User: The target is a PilZ domain-containing protein from Thermodesulfobacteriota, possibly just one domain of it.

Target sequence: MIDLRRYPRCLTKLNAYFPDEEDPYEVSNISYKGCFIRTEKKIPIKKLVYVEIEIPDVGLVPIYGVIIHHGTPENPGLGIEIVDIDKNMRHVWNYYLKALLYIEEAKKAYKKALEESGKEEASEETKSEEGSEGS

The starting minibinder, 81 residues long: QDVDEFLELLRRELKKVFEELGKKKKSSSSSSSEDEESEIEKAIIEVVEKVMTKFFSKGSKPGLYKLVVKFFKSLAKHYFQ

Modelled complex:
Amino acid sequence: MIDLRRYPRCLTKLNAYFPDEEDPYEVSNISYKGCFIRTEKKIPIKKLVYVEIEIPDVGLVPIYGVIIHHGTPENPGLGIEIVDIDKNMRHVWNYYLKALLYIEEAKKAYKKALEESGKEEASEETKSEEGSEGS
Amino acid sequence: QDVDEFLELLRRELKKVFEELGKKKKSSSSSSSEDEESEIEKAIIEVVEKVMTKFFSKGSKPGLYKLVVKFFKSLAKHYFQ
């Protein structure tokens, strides 16, 4: 099992294009070393694949990878370990992931602050309305 | 390098603004998820522009910084919708 803590996964809705196919497949998550593409395609584990993943407003990132797992019946797909990224686009991949990670951190801070504000408001209402503890 | 410092400042400012938005939601009459997503998107764009202006008010903007800014603006539009 790959150590997920080494390569954090970011949820996405990116488009992936396989060779000779016009319709994209959804990339539901990515990391520095992998991605998961939602599909019912059956490609054997350990097979080398080529896919292009679209980064919005930038373009297609050519990715060479190996199939390392299939999803589940509820979430069928292809788990891909990245073997290589086009040299000219590797920095695009890396910085895009960093931006995603920073926004995910900010989203967590937002949700935590929202939850804490709800608790503080409820606590203040209890203190001011009931007054049973502090007079 | 300089890109790392720029990205670190972006990270910190985004976190602060999102924390403030979370605290302010209780004092706002806005309860729609569409309004909330719009305010978050706007906050991301404003933070990016503020940090960009601070970092580059005195010099040119190398292509790598433009790429990073493009990522944050694109994510603001697509990630939450």
């Amino acid at each position: 099992m790959i150590d997920l803590r080494r390569y954090p996964r970011c949820l996405t809705k990116l488009n992936a294009y396989f060779p000779d196919e016009e319709d994209p497949y959804e990339v539901s998550n990515i990391s520095y070393k992998g991605c998961f593409i939602r599909t019912e395609k059956k490609i054997p584990i350990k097979k080398l694949v080529y896919v292009e993943i679209e980064i919005p407003d930038v373009g297609l990132v050519p990715i060479y990878g190996v199939i390392i797992h299939h999803g589940t019946p509820e979430n069928p797909g292809l788990g891909i370990e990245i073997v290589d990224i086009d040299k000219n686009m590797r920095h695009v991949w890396n910085y895009y992931l960093k931006a995603l990670l920073y926004i995910e951190e900010a989203k967590k801070a937002y949700k935590k602050a929202l939850e804490e504000s709800g608790k503080e408001e409820a606590s203040e209402e209890t203190k001011s309305e009931e007054g049973s503890e502090g007079s | 390098q300089d890109v790392d410092e720029f990205l670190e400042l972006l990270r910190r400012e985004l976190k602060k603004v999102f924390e403030e938005l979370g605290k302010k939601k209780k004092s706002s009459s806005s309860s729609s998820s569409e309004d909330e997503e719009s305010e978050i998107e706007k906050a991301i764009i404003e933070v990016v522009e503020k940090v960009m202006t601070k970092f580059f008010s005195k010099g040119s903007k190398p292509g790598l910084y433009k790429l990073v800014v493009k990522f944050f603006k694109s994510l603001a539009k697509h990630y939450f919708q």

Where does it sit on the target?

Reply: All structures and binding outcomes here are computed, and none is measured. The site runs along a target helix, from V92, Y95 and Y96 past Y102 and I103 to Y110 and beyond, with P56, D57 and V58 alongside. It is largely hydrophobic, bordered by charged residues such as E104, E105 and K107. Binder helices 1 and 3 supply most of the interface.

User: What does Y79V in binder helix 3 do?

Reply: Predicted binding is improved, and this mutant becomes the incumbent, the design on which further substitutions are made. Y79 lies against target L100, I103 and K107 and hydrogen-bonds to E104. Valine keeps I103 and K107 and makes a backbone hydrogen bond to K107. Binder F80 shifts from target I103 to Y110, and binder S74 loses a hydrogen bond to target D57. The smaller side chain may let this helix end settle more favorably.

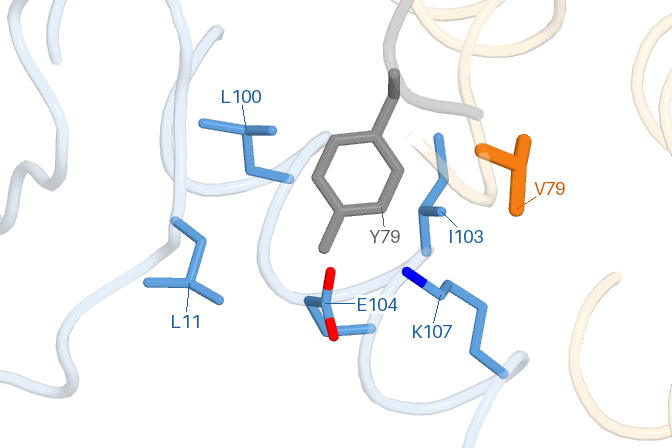
Binder Y79V beside target L100, I103, E104 and K107, with the old side chain gray, the new one orange and target residues blue. Throughout, dashed lines are the polar contacts of just the one model drawn; some don't hold up in repeat predictions, and the text doesn't count them.

User: How about K23H with F71Q?

Reply: The pair underperforms in silico by a wide margin and is dropped. Binder K23 only grazes target A113 and S117, whereas F71 nestles among target I55, V58, V92, Y95 and Y96. The mutant cannot be placed reliably, so its contacts are unknown. A polar amide in that hydrophobic patch is the likelier cause, though neither substitution is tested alone.

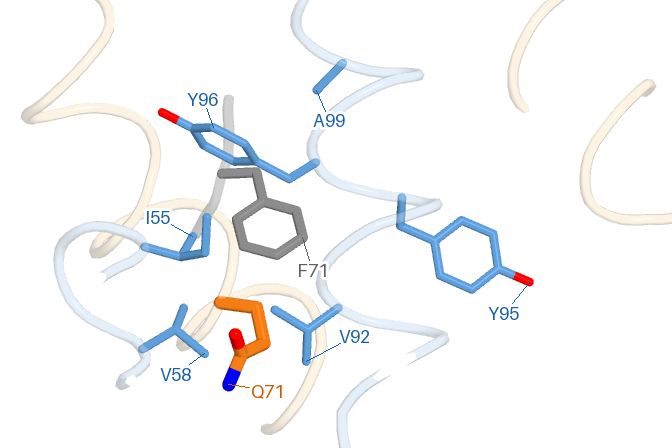
F71Q overlaid on the earlier design's pose, with target I55, V58, V92, Y95 and Y96.

User: And I40L in helix 2?

Reply: Predicted binding is essentially unchanged, so I40 stays. Either isomer rests against target Y110. Binder I44 gains contact with target I103, while binder L7, R11 and L67 lose some packing, with no evident net effect.

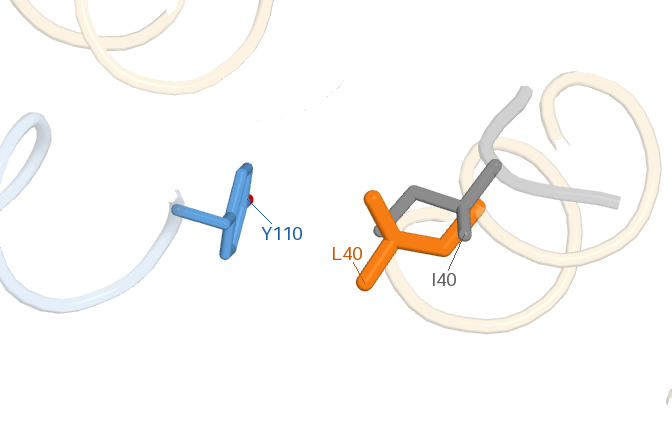
I40L next to target Y110.

User: What happens with V48L, in the same helix?

Reply: Predicted binding is sharply reduced, and V48 is retained. Neither side chain touches the target consistently. Elsewhere, binder L14 gains target Y102 and I103 and binder K77 forms a salt bridge with target D57, while L7, R11 and L67 lose the same packing as in I40L. These contacts do not explain the large drop. Leucine might disturb how the binder's own helices fit together.

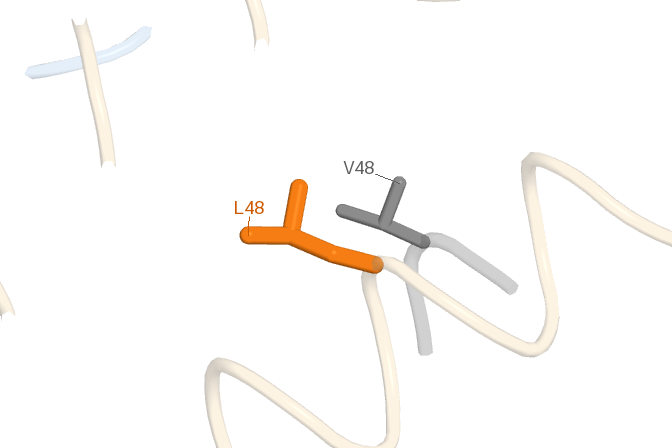
V48L, with the old binder overlaid on the new pose and no target residue near enough to draw.

User: What about L7F together with F71I?

Reply: This mutant outperforms the incumbent in silico, and both substitutions carry forward. In helix 1, F7 keeps leucine's contacts with target Y95 and Y102 and adds K98. In helix 3, I71 holds target Y95 and Y96 but gives up I55, V58 and V92. Binder L67 replaces V68 against target Y95, and binder K70 lets go of target D57. Position 71 evidently can do without a ring, perhaps provided it stays hydrophobic, but the gain cannot be assigned to either substitution.

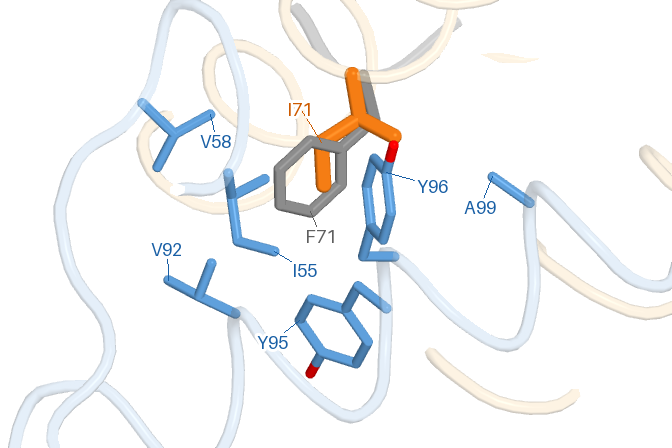
F71I among target I55, V58, V92, Y95 and Y96.

User: How does E19K in helix 1 fare?

Reply: It ties with the incumbent in silico and is not kept. Glutamate leans on target A109, while lysine only brushes A109 and A113. Neither forms a salt bridge with the target, which may be why reversing the charge matters little.

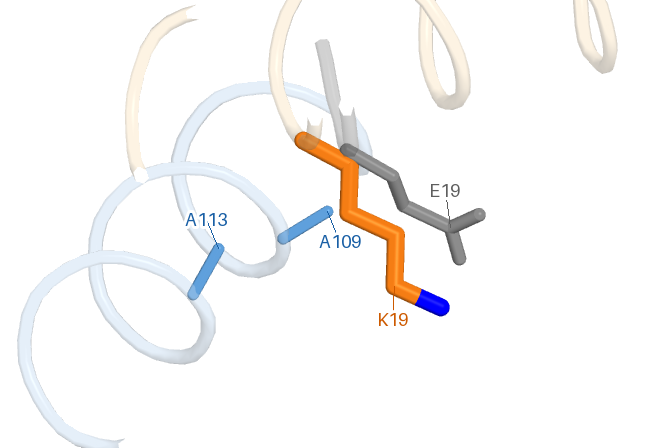
E19K near target A109 and A113.

User: And K26R, farther along that helix?

Reply: Predicted binding is about the same, so K26 remains. Both residues touch target S117, and arginine adds a hydrogen bond to it, while binder I40 loses target Y110. A hydrogen bond at the rim competes with water and may be worth little.

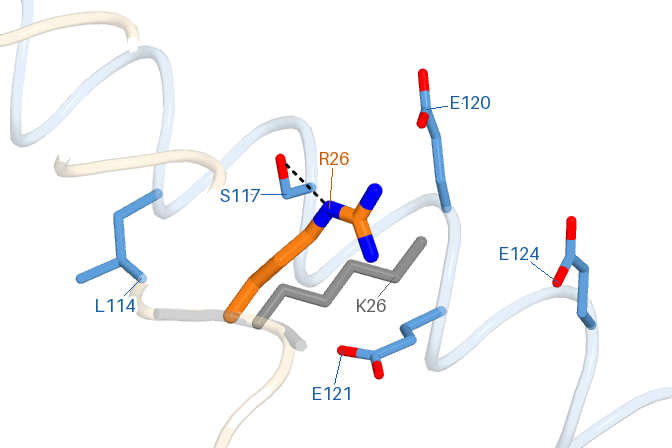
K26R with target L114, S117, E120, E121 and E124.

User: What does F18Y do?

Reply: It underperforms in silico, and F18 stays. Either ring reaches from helix 1 to target A106, K107 and Y110, but in the mutant binder I40 loses Y110 and binder F80 loses K107. The added hydroxyl may be costly to bury, or may nudge its neighbors aside.

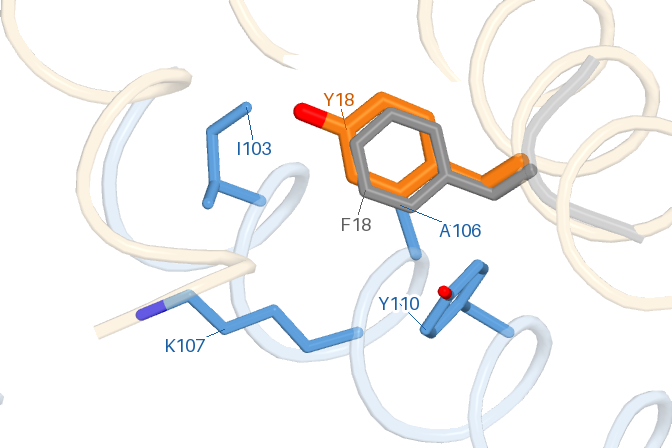
F18Y beside target I103, A106, K107 and Y110.

User: What comes of L14P plus E36R?

Reply: Predicted binding is greatly reduced, and neither is kept. Binder L14 touches target Y102, I103 and A106, while proline reaches only Y102. Binder E36 hydrogen-bonds to target Y110, whereas arginine merely skims target L114. The whole binder shifts: its F7 trades target Y95 for A99, its K15 and F18 lose contacts, and its D4 pairs with target K98. Proline plausibly distorts helix 1, since it cannot donate a backbone hydrogen bond, but E36R may contribute too.

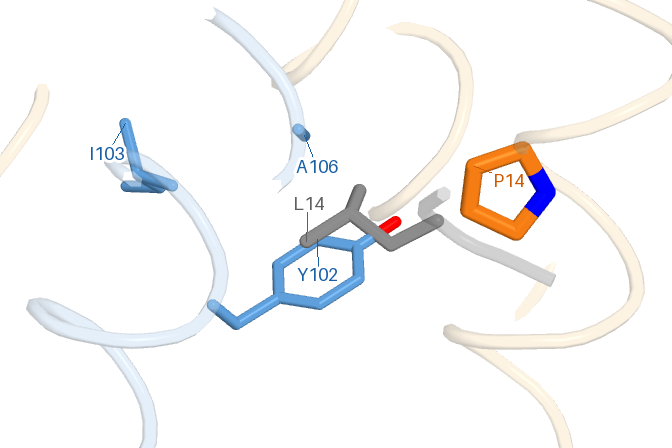
L14P facing target Y102, I103 and A106.

User: How about S74Y in helix 3?

Reply: The mutant runs level in silico, so serine stays. In the current incumbent, S74 hydrogen-bonds to target D57, while tyrosine rests on target P56 instead. One interaction seems to offset the other.

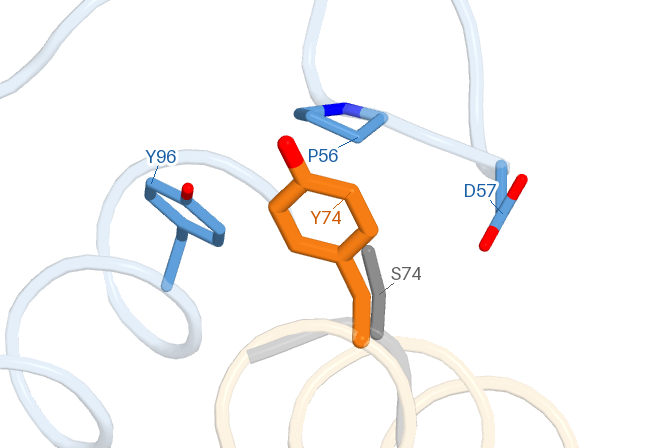
S74Y near target P56, D57 and Y96.

User: And E36Y in helix 2?

Reply: It leaves predicted binding effectively unchanged and is not adopted. Tyrosine preserves glutamate's hydrogen bond to target Y110 and also lies against that residue, but binder I40 loses its contact there. Packing appears simply to change hands.

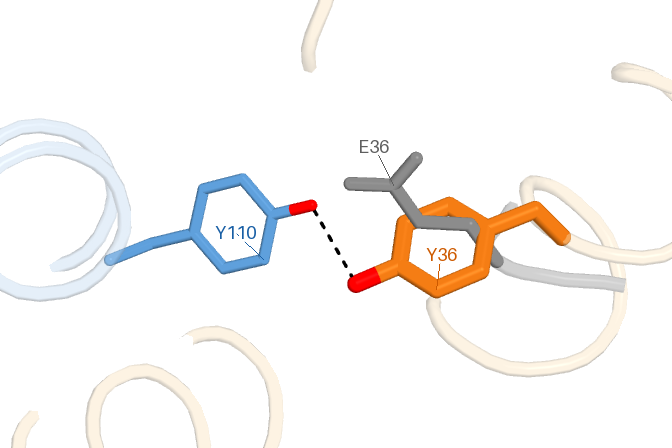
E36Y beside target Y110.

User: What about E37N, next door?

Reply: No real difference emerges in silico, and E37 remains. Neither residue has a lasting contact with the target, consistent with this charge being unimportant to the interface.

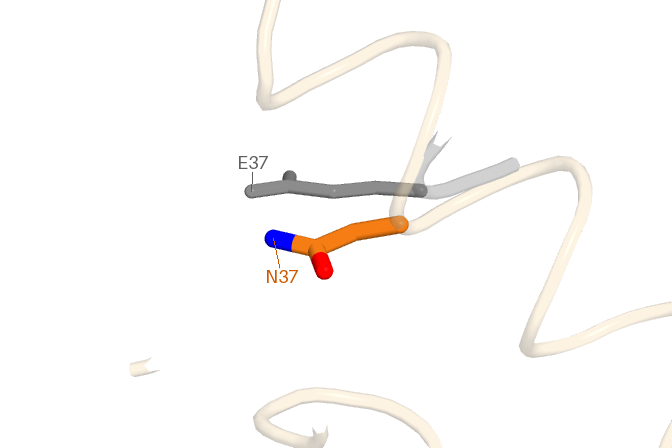
E37N, with no target residue close enough to show.

User: What do K15Y and L67I do together?

Reply: Predicted binding is roughly unchanged, so the incumbent stands. In helix 1, tyrosine touches target A109 just as lysine does. In helix 3, isoleucine keeps target V92 but loses leucine's contacts with V58 and Y95. Binder E36 gains packing with target Y110, and binder E19 loses target A109. The substitutions could each be neutral or could cancel out.

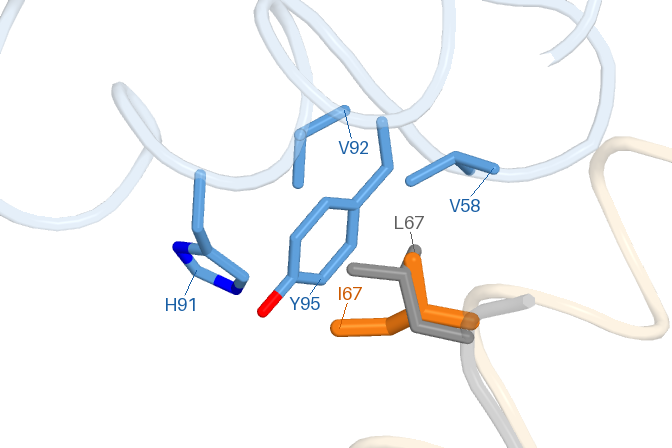
L67I with target V58, H91, V92 and Y95.

User: And L21F in helix 1?

Reply: It about matches the incumbent in silico, and L21 stays. Both side chains meet target Y110, against which binder E36 gains packing and binder I40 loses it. Extra bulk around this tyrosine again seems only to redistribute contacts.

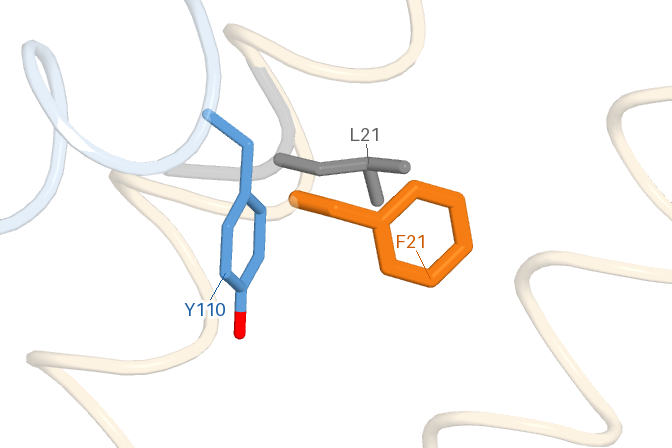
L21F next to target Y110.

User: What happens with L75A in helix 3?

Reply: Predicted binding is improved, making this mutant the incumbent. Alanine keeps leucine's contacts with target Y96, A99 and L100 and loses I103. Binder I44 now reaches I103, and binder I71 gains target V58 and V92, although binder F18, E19 and I40 shed contacts. A short side chain probably lets the helices sit closer, so that neighboring residues fit better.

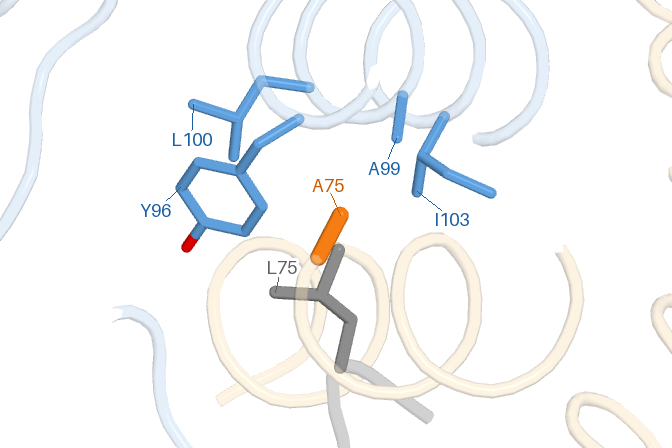
L75A facing target Y96, A99, L100 and I103.

User: How does E19K behave on this background?

Reply: Predicted binding is again about unchanged, and E19 is retained. Both residues only graze target A109, Y110 and A113, and binder K15 loses its contact with A109. The position looks peripheral on both backgrounds.

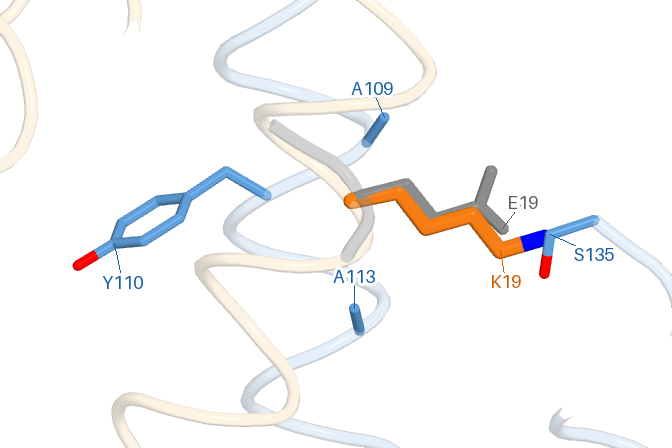
E19K near target A109, Y110 and A113.

User: And A75W?

Reply: The mutant underperforms heavily in silico, so alanine stays. Tryptophan touches target L100 and I103 but loses Y96 and A99. Binder I71 comes away from target V58 and V92, and binder F72 from target Y102, despite contacts regained by binder F18, E19 and L67. With alanine ahead of leucine and far ahead of tryptophan, the likely reading is that space here is tight and bulk props the interface open.

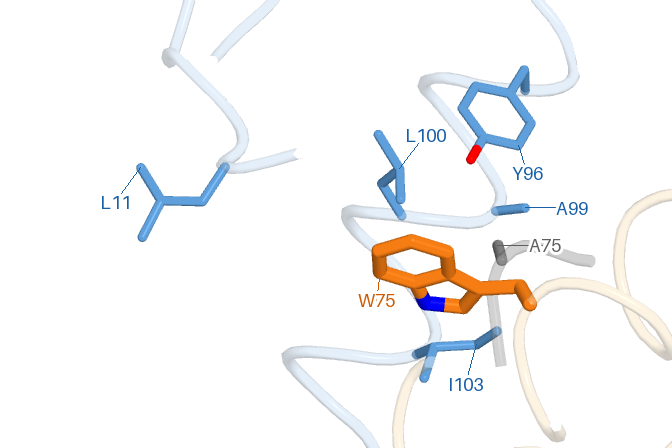
A75W with target L11, Y96, A99, L100 and I103.

User: Which design comes out best overall?

Reply: The one carrying L7F, F71I, L75A and Y79V, which far outperforms the start in silico and has a confidently predicted interface.

Its sequence: QDVDEFFELLRRELKKVFEELGKKKKSSSSSSSEDEESEIEKAIIEVVEKVMTKFFSKGSKPGLYKLVVKIFKSAAKHVFQ

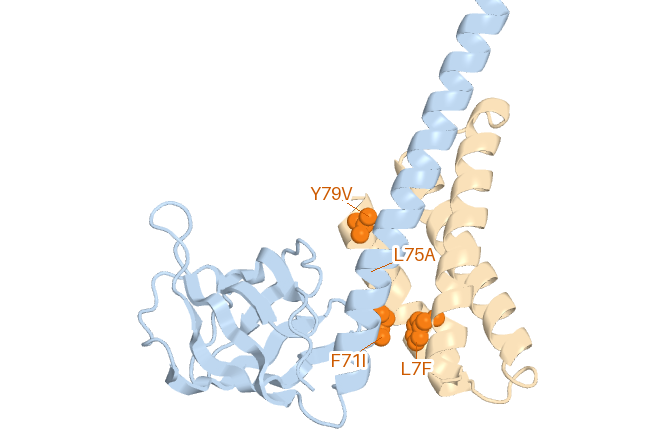
The whole final complex, with the target pale blue, the binder pale orange and side chains that differ from the start as orange spheres.

User: So what does this target want from a binder?

Reply: The predictions favor a close-fitting hydrophobic face along the target helix. From binder helix 1, F7 covers target Y95, K98 and Y102, L14 meets Y102 and I103, and F18 and L21 meet Y110. From binder helix 3, I71 sits among target V58, V92, Y95 and Y96, while F72 and F80 both reach I103. Between these large residues, compact ones are favored: alanine at binder position 75 and valine at 79. Phenylalanine at 7 and isoleucine at 71 are supported only as a pair.

Polar links line the edges, with binder R11 paired to target E105, binder K77 to target D57 and binder E36 to target Y110, though their individual worth is not established. Predicted binding gains nothing from the substitutions tried at binder positions 19, 21, 26, 37, 40 and 74.

The predictions disfavor bulk at binder position 75, a hydroxyl on the ring at 18, and leucine at 48, even though that position has no steady contact with the target. They also suggest avoiding a polar residue at 71 and proline at 14, although each appears only alongside another substitution.